Designing a minibinder for a Synergistales nucleotidyltransferase domain protein

A tryptophan on one of the target's helices is the landmark of this binding site, which also holds other aromatic rings and several acidic side chains. The target is a polymerase beta nucleotidyltransferase domain-containing protein from Synergistales, and the binder is a helical miniprotein of 73 residues.

Target sequence: MLSDTSLTFIRSVAEEYGAARVWLFGSCLTGPEGEAKDIDLAVEGLSSKDYHAFWDRLLWADELGGKPVDVIRVEDNGFLVPIILDEGAEIYADREPQKIALHRV

Starting binder: SATADAYLLFKRLLVRLIRAARARGDHALERAIEDTLTNERAAERKFEEFMRARGLSPKQAIPEIRRLIRQVQ

Structure prediction before any mutation:
């Protein structure tokens, strides 16, 4: 699980870029083999260009320990999206996020 | 599911390959990988091509992708 400092940084970047929602997911998918811990996020509410900038701001960031970061744009409707909404943790929302997200499977 | 697990690992491999491409000055490859990762449907197509080219099911792809990740560090 990410530290409070890392979560605070991700939330501050999400607010800066105007994201609607951000999820954390995928940490259990790295397996038990001691591979470097990647940060896996999904984001909703960014244009394609702002999404790229959001990713660039986080990838290898010192504030996140220089870790690899992948960010999935929810609007691309990839096959991981239902899995993220079911299993992920919503770590940021700009308004009233959780009730709507929790009811969508 | 095995497909989701393998695909997530595949994306993690691609993120590491960005750093490796940058380190050797291969900026065309670096940009191509970034473009793929920022288009989820394109990333999904690349994952399918990876498995088909190697004759791997999703379950079989998991240990192979983990091996490749260790190679690029």

Every structure and outcome here reflects a computed view of the interface, not a laboratory measurement. Each mutant is made from the current lead, the best binder so far, and compared with it.

1. Problem: How would binding shift if the binder's leucine 8 changed to threonine? Solution: It is predicted to weaken greatly. Leu8, on helix 1, rests against the target's Phe25, Gly26 and Leu29, whereas the mutant cannot be placed reliably. A shorter, more polar side chain probably fills this greasy patch poorly. The starting design remains the lead.

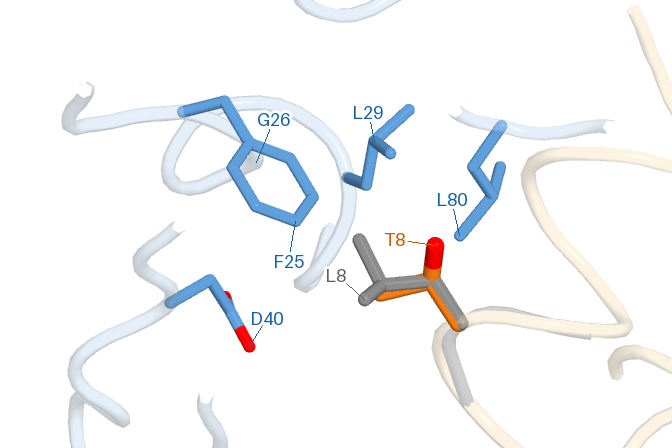
Leucine 8 (gray) to threonine (orange), overlaid on the earlier pose, with target residues including Phe25, Gly26 and Leu29 in blue. Throughout, dashed lines are the polar contacts of just the one model drawn; a bond that most other predictions lack is treated as absent in the text.

2. Problem: Predict what changing tyrosine 7 to isoleucine does to target engagement. Solution: Expect much weaker engagement. The binder's Tyr7 lies against the target's Phe79 and Leu80, and with isoleucine no dependable binding arrangement emerges. The broad ring may cover these residues as a branched chain cannot. Tyr7 stays.

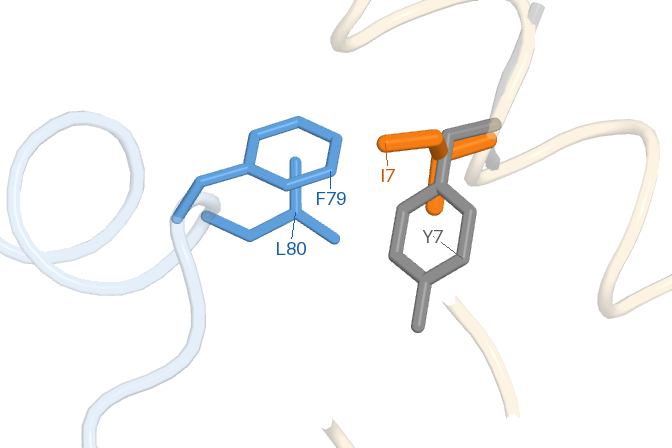
Tyrosine 7 to isoleucine, overlaid on the earlier pose, beside target Phe79 and Leu80.

3. Problem: A colleague thinks changing arginine 16 to tyrosine makes a poorer binder. Do you agree? Solution: Yes, predicted binding is weaker. Arg16 forms a salt bridge with the target's Asp38, while tyrosine meets the target's Leu59 and Trp60 in a shifted pose. The binder's Lys11 and Arg12 also lose their bridges to target Asp70 and Asp40. The new packing apparently cannot repay the lost charge pairs, so Arg16 is kept.

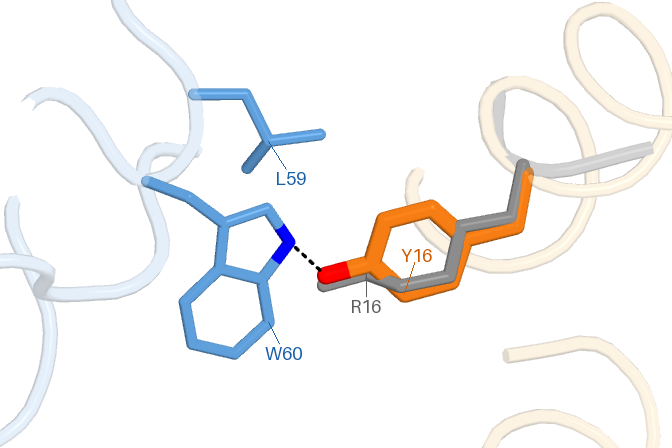
Arginine 16 to tyrosine, with the old binder overlaid on the new pose, near target Leu59 and Trp60.

4. Problem: Could changing arginine 31 to phenylalanine weaken the interaction? Solution: Yes, it is predicted to. Neither side chain at this helix 2 position holds a steady contact with the target, so the contacts do not explain the decline. The change is dropped.

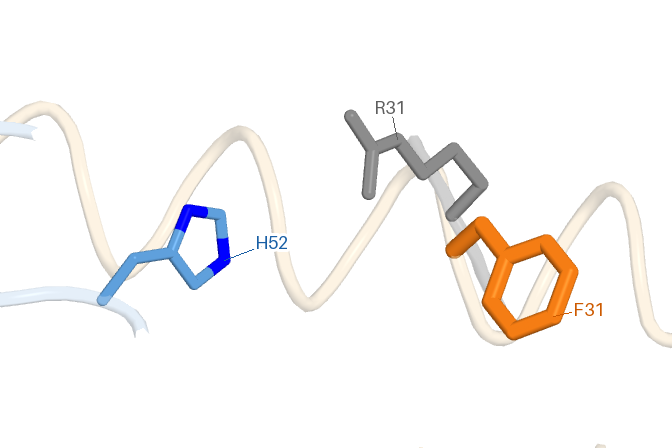
Arginine 31 to phenylalanine, shown with target His52.

5. Problem: Sum up the effect of changing arginine 19 to tyrosine and isoleucine 69 to tyrosine. Solution: A steep decline in predicted binding. The binder's Arg19 touches the target's Trp60, while Ile69, on helix 4, has no lasting target contact. The mutant has no trustworthy pose to inspect, and either change could be responsible. Neither is kept.

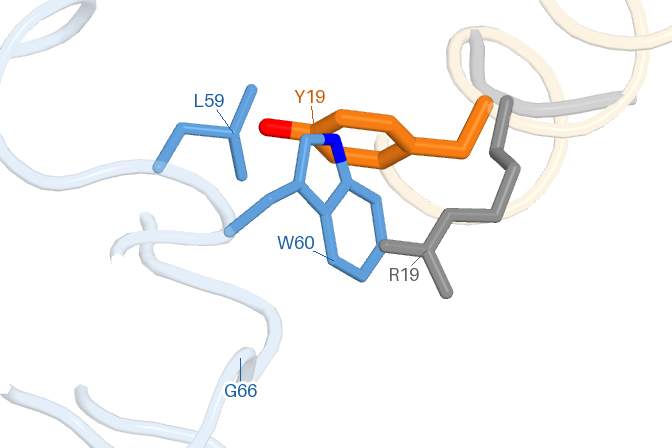
Arginine 19 to tyrosine, overlaid on the earlier pose, with target Leu59, Trp60 and Gly66.

6. Problem: How would binding respond if glutamate 34 changed to tryptophan? Solution: It is predicted to strengthen. Glu34, on helix 2, touches only the target's Trp55, whereas tryptophan spreads across His52, Trp55, Asp56 and Leu59. The large ring plausibly suits this helical face, and removing a negative charge near Asp56 may help. Although some neighbouring contacts are lost, this mutant becomes the current lead.

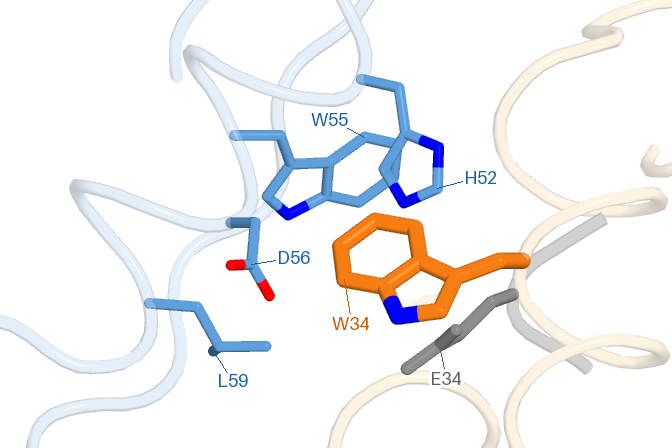
Glutamate 34 to tryptophan, with target His52, Trp55, Asp56 and Leu59.

7. Problem: Predict the consequence of changing aspartate 5 to leucine. Solution: Stronger engagement is expected. In the current lead, Asp5 on helix 1 has no steady partner. Leucine reaches the target's Thr30, and the binder's Leu8 regains contact with target Leu29. Added nonpolar packing, removal of a negative charge, or both may account for the gain. Leu5 is carried forward.

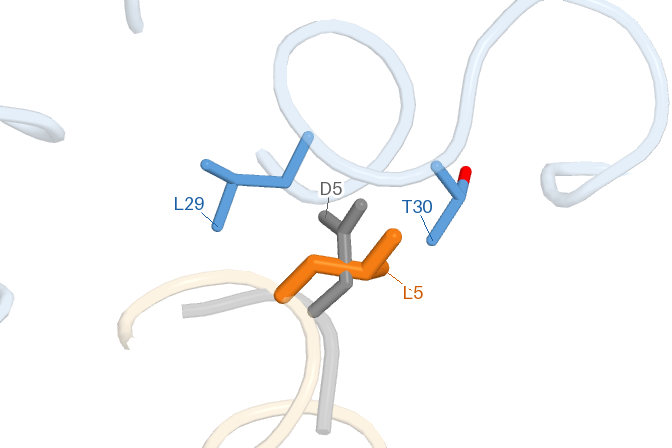
Aspartate 5 to leucine, beside target Leu29 and Thr30.

8. Problem: Does changing glutamate 44 to leucine impair binding, as a colleague suspects? Solution: No, modelled binding is comparable. Glu44, on helix 3, lies against the target's Gly78 and Phe79 and hydrogen bonds to the Phe79 backbone. Leucine keeps only the packing with Phe79, suggesting that the hydrogen bond is dispensable. Other contacts rearrange, including loss of the binder's Lys11 salt bridge, and the lead is unchanged.

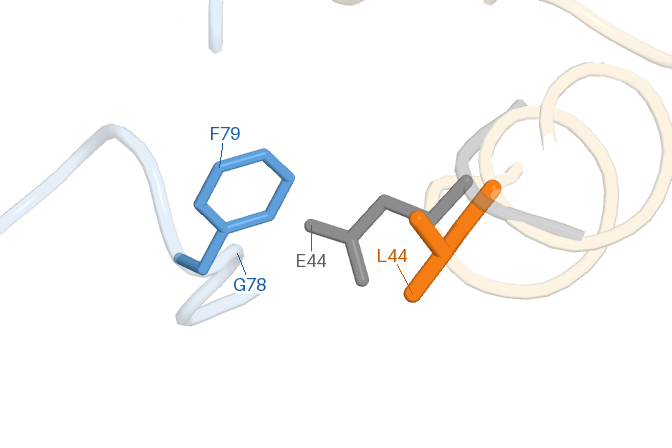
Glutamate 44 to leucine, beside target Gly78 and Phe79.

9. Problem: Could changing arginine 19 to alanine weaken the interaction? Solution: Yes, and the predicted loss is large. In the current lead, Arg19 stretches along the target's Leu59, Trp60 and Pro68 and hydrogen bonds to the Gly66 backbone. Alanine retains only Trp60, and the binder's Val15 slips away from target Pro68 and Val69. A methyl group seems too short for this stretch, so Arg19 stays.

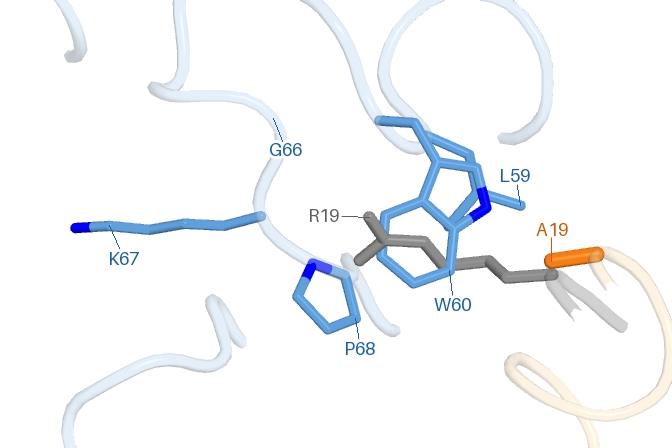
Arginine 19 to alanine, with target Leu59, Trp60, Gly66 and Pro68.

10. Problem: Briefly describe the effect of changing lysine 11 to arginine and arginine 19 to lysine. Solution: A predicted improvement. Arg11 preserves lysine's salt bridge to the target's Asp70 and its packing with Ile72, and adds a hydrogen bond to the Val71 backbone. Lys19 keeps target Leu59, Trp60 and Gly66 but gives up Pro68. Arginine's extra hydrogen bond donors at position 11 may explain the gain, though neither change is tested alone. Both enter the current lead.

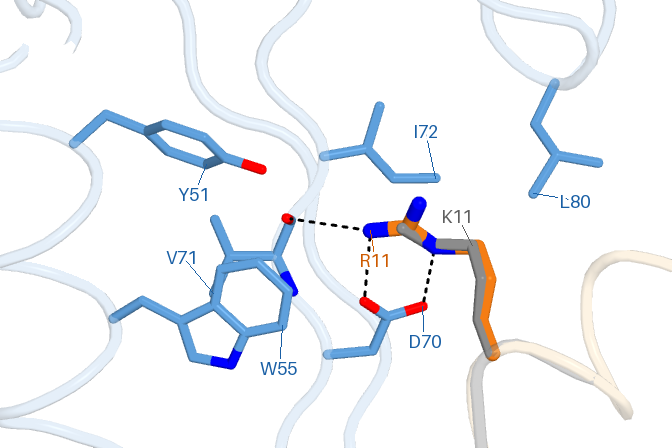
Lysine 11 to arginine, with target residues including Asp70, Val71 and Ile72.

11. Problem: How would binding shift if lysine 19 changed to methionine? Solution: It is expected to stay about the same. Methionine loses the hydrogen bond to the target's Gly66, keeps Leu59 and Trp60, and adds Pro68. A long, flexible side chain thus appears to matter more here than a positive charge. The lead keeps Lys19.

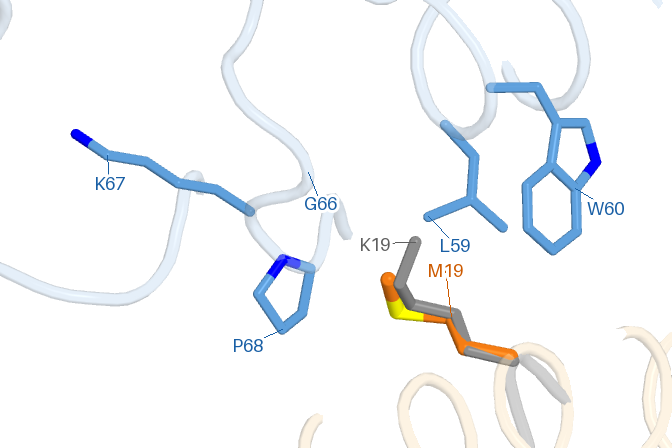
Lysine 19 to methionine, with target Leu59, Trp60, Gly66 and Pro68.

12. Problem: Predict the consequence of changing glutamate 30 to glutamine and isoleucine 69 to glutamine. Solution: Computed engagement is essentially unchanged. Binder position 30 only grazes the target's Trp60 with either side chain, and position 69 still has no steady partner. Both probably lie too far from the heart of the interface for these changes to matter, and neither is adopted.

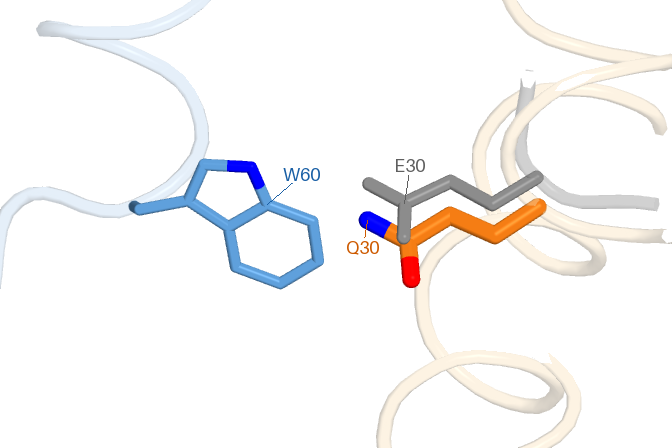
Glutamate 30 to glutamine, near target Trp60.

13. Problem: A colleague expects poorer binding after changing arginine 41 to histidine. What is your opinion? Solution: Predicted binding is comparable. Arg41, on helix 3, hydrogen bonds to the backbone of the target's Asp76 and Asn77, while histidine makes no persistent contact. Those bonds may be worth little because water can replace them. The lead retains Arg41.

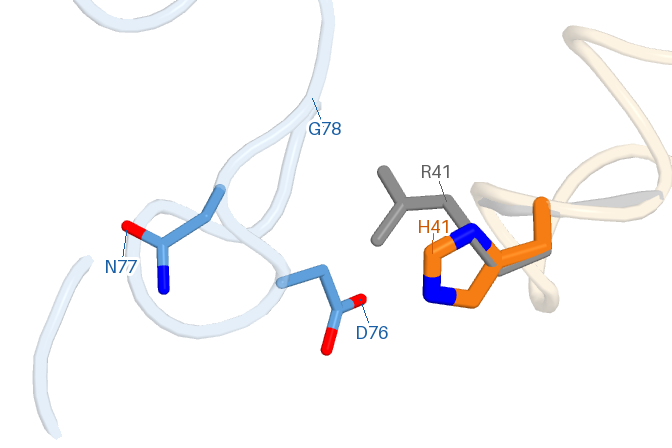
Arginine 41 to histidine, with target Asp76, Asn77 and Gly78.

14. Problem: Could changing leucine 37 to lysine and arginine 41 to methionine weaken the interaction? Solution: Yes, it is predicted to weaken sharply. Lys37 still touches the target's Trp55 and even gains a salt bridge to Asp70, while Met41 loses arginine's backbone bonds. Since histidine loses those bonds harmlessly, suspicion falls on placing a charge where leucine sat, but no mutant isolates that change. Both are discarded.

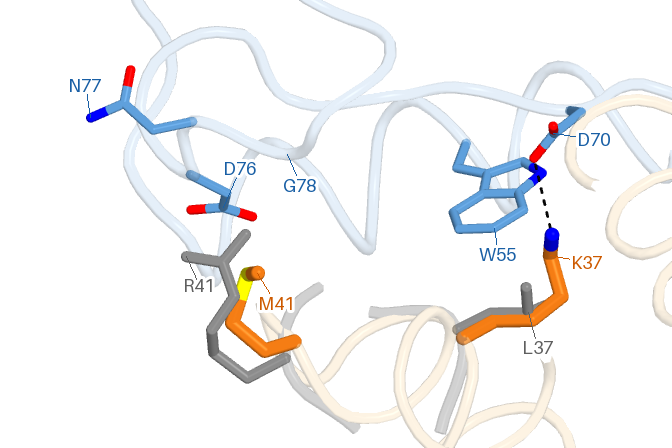
Leucine 37 to lysine and arginine 41 to methionine, with target Trp55, Asp70, Asp76 and Asn77.

15. Problem: What is the effect of changing glutamate 44 to tryptophan? Solution: Essentially none is predicted. Like leucine before it, tryptophan touches the target's Phe79 without bonding to its backbone. Extra bulk seems to buy nothing beside this loop, so Glu44 stays.

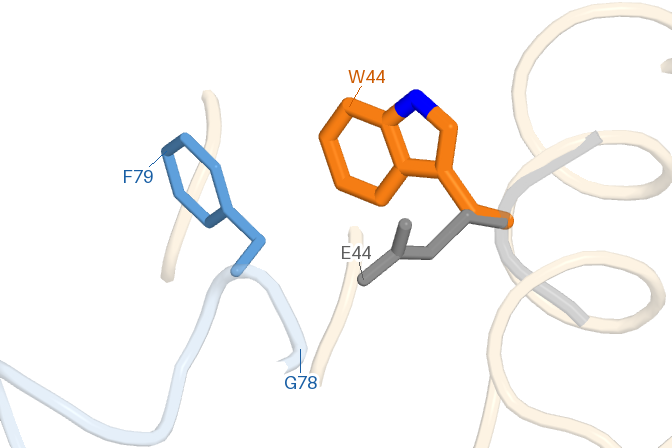
Glutamate 44 to tryptophan, beside target Gly78 and Phe79.

16. Problem: How would binding respond to changing leucine 5 to lysine and glutamate 44 to glutamine? Solution: It is predicted to hold about level. Leu5 now touches the target's Leu29 and Thr30, and lysine keeps only Thr30. Gln44 preserves both the packing and the hydrogen bond with target Phe79. Lysine's carbon chain may partly stand in for leucine, though the paired changes leave this uncertain. Neither is kept.

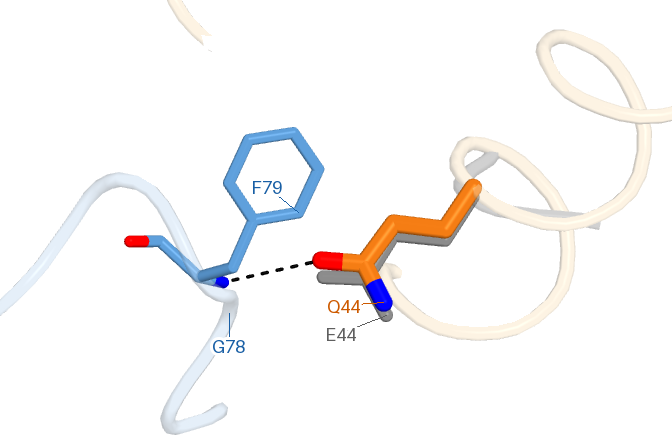
Glutamate 44 to glutamine, beside target Gly78 and Phe79.

The best design overall is mutant 10, which carries Leu5, Arg11, Lys19 and Trp34. It is predicted to bind far better than the start, with a confidently modelled interface.

Final binder: SATALAYLLFRRLLVRLIKAARARGDHALERAIWDTLTNERAAERKFEEFMRARGLSPKQAIPEIRRLIRQVQ

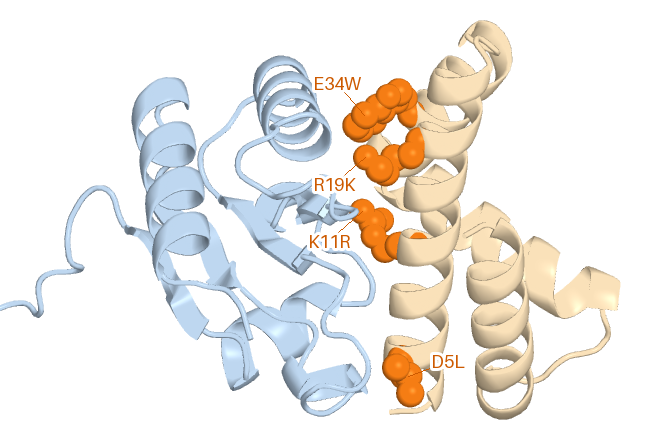
The final complex, with the target pale blue, the binder pale orange and side chains that differ from the start as orange spheres.

For this target, the predictions favor a first helix that combines nonpolar packing with positive charge. Tyr7 covers the target's Phe79 and Leu80, and Leu8 meets its Phe25 and Leu29. Binder arginines 11, 12 and 16 pair with the target's acidic Asp70, Glu35, Asp38 and Asp40. Position 19 does well with a long, flexible chain, and position 5 prefers leucine to aspartate. On helix 2, the favored design sets a broad aromatic ring at 34 and a leucine at 37 against the target's Trp55. Binder positions 41 and 44 appear more forgiving.

The predictions argue against shrinking binder residues 7, 8 or 19, against tyrosine at 16 or phenylalanine at 31 and, less certainly, against a charge at 37.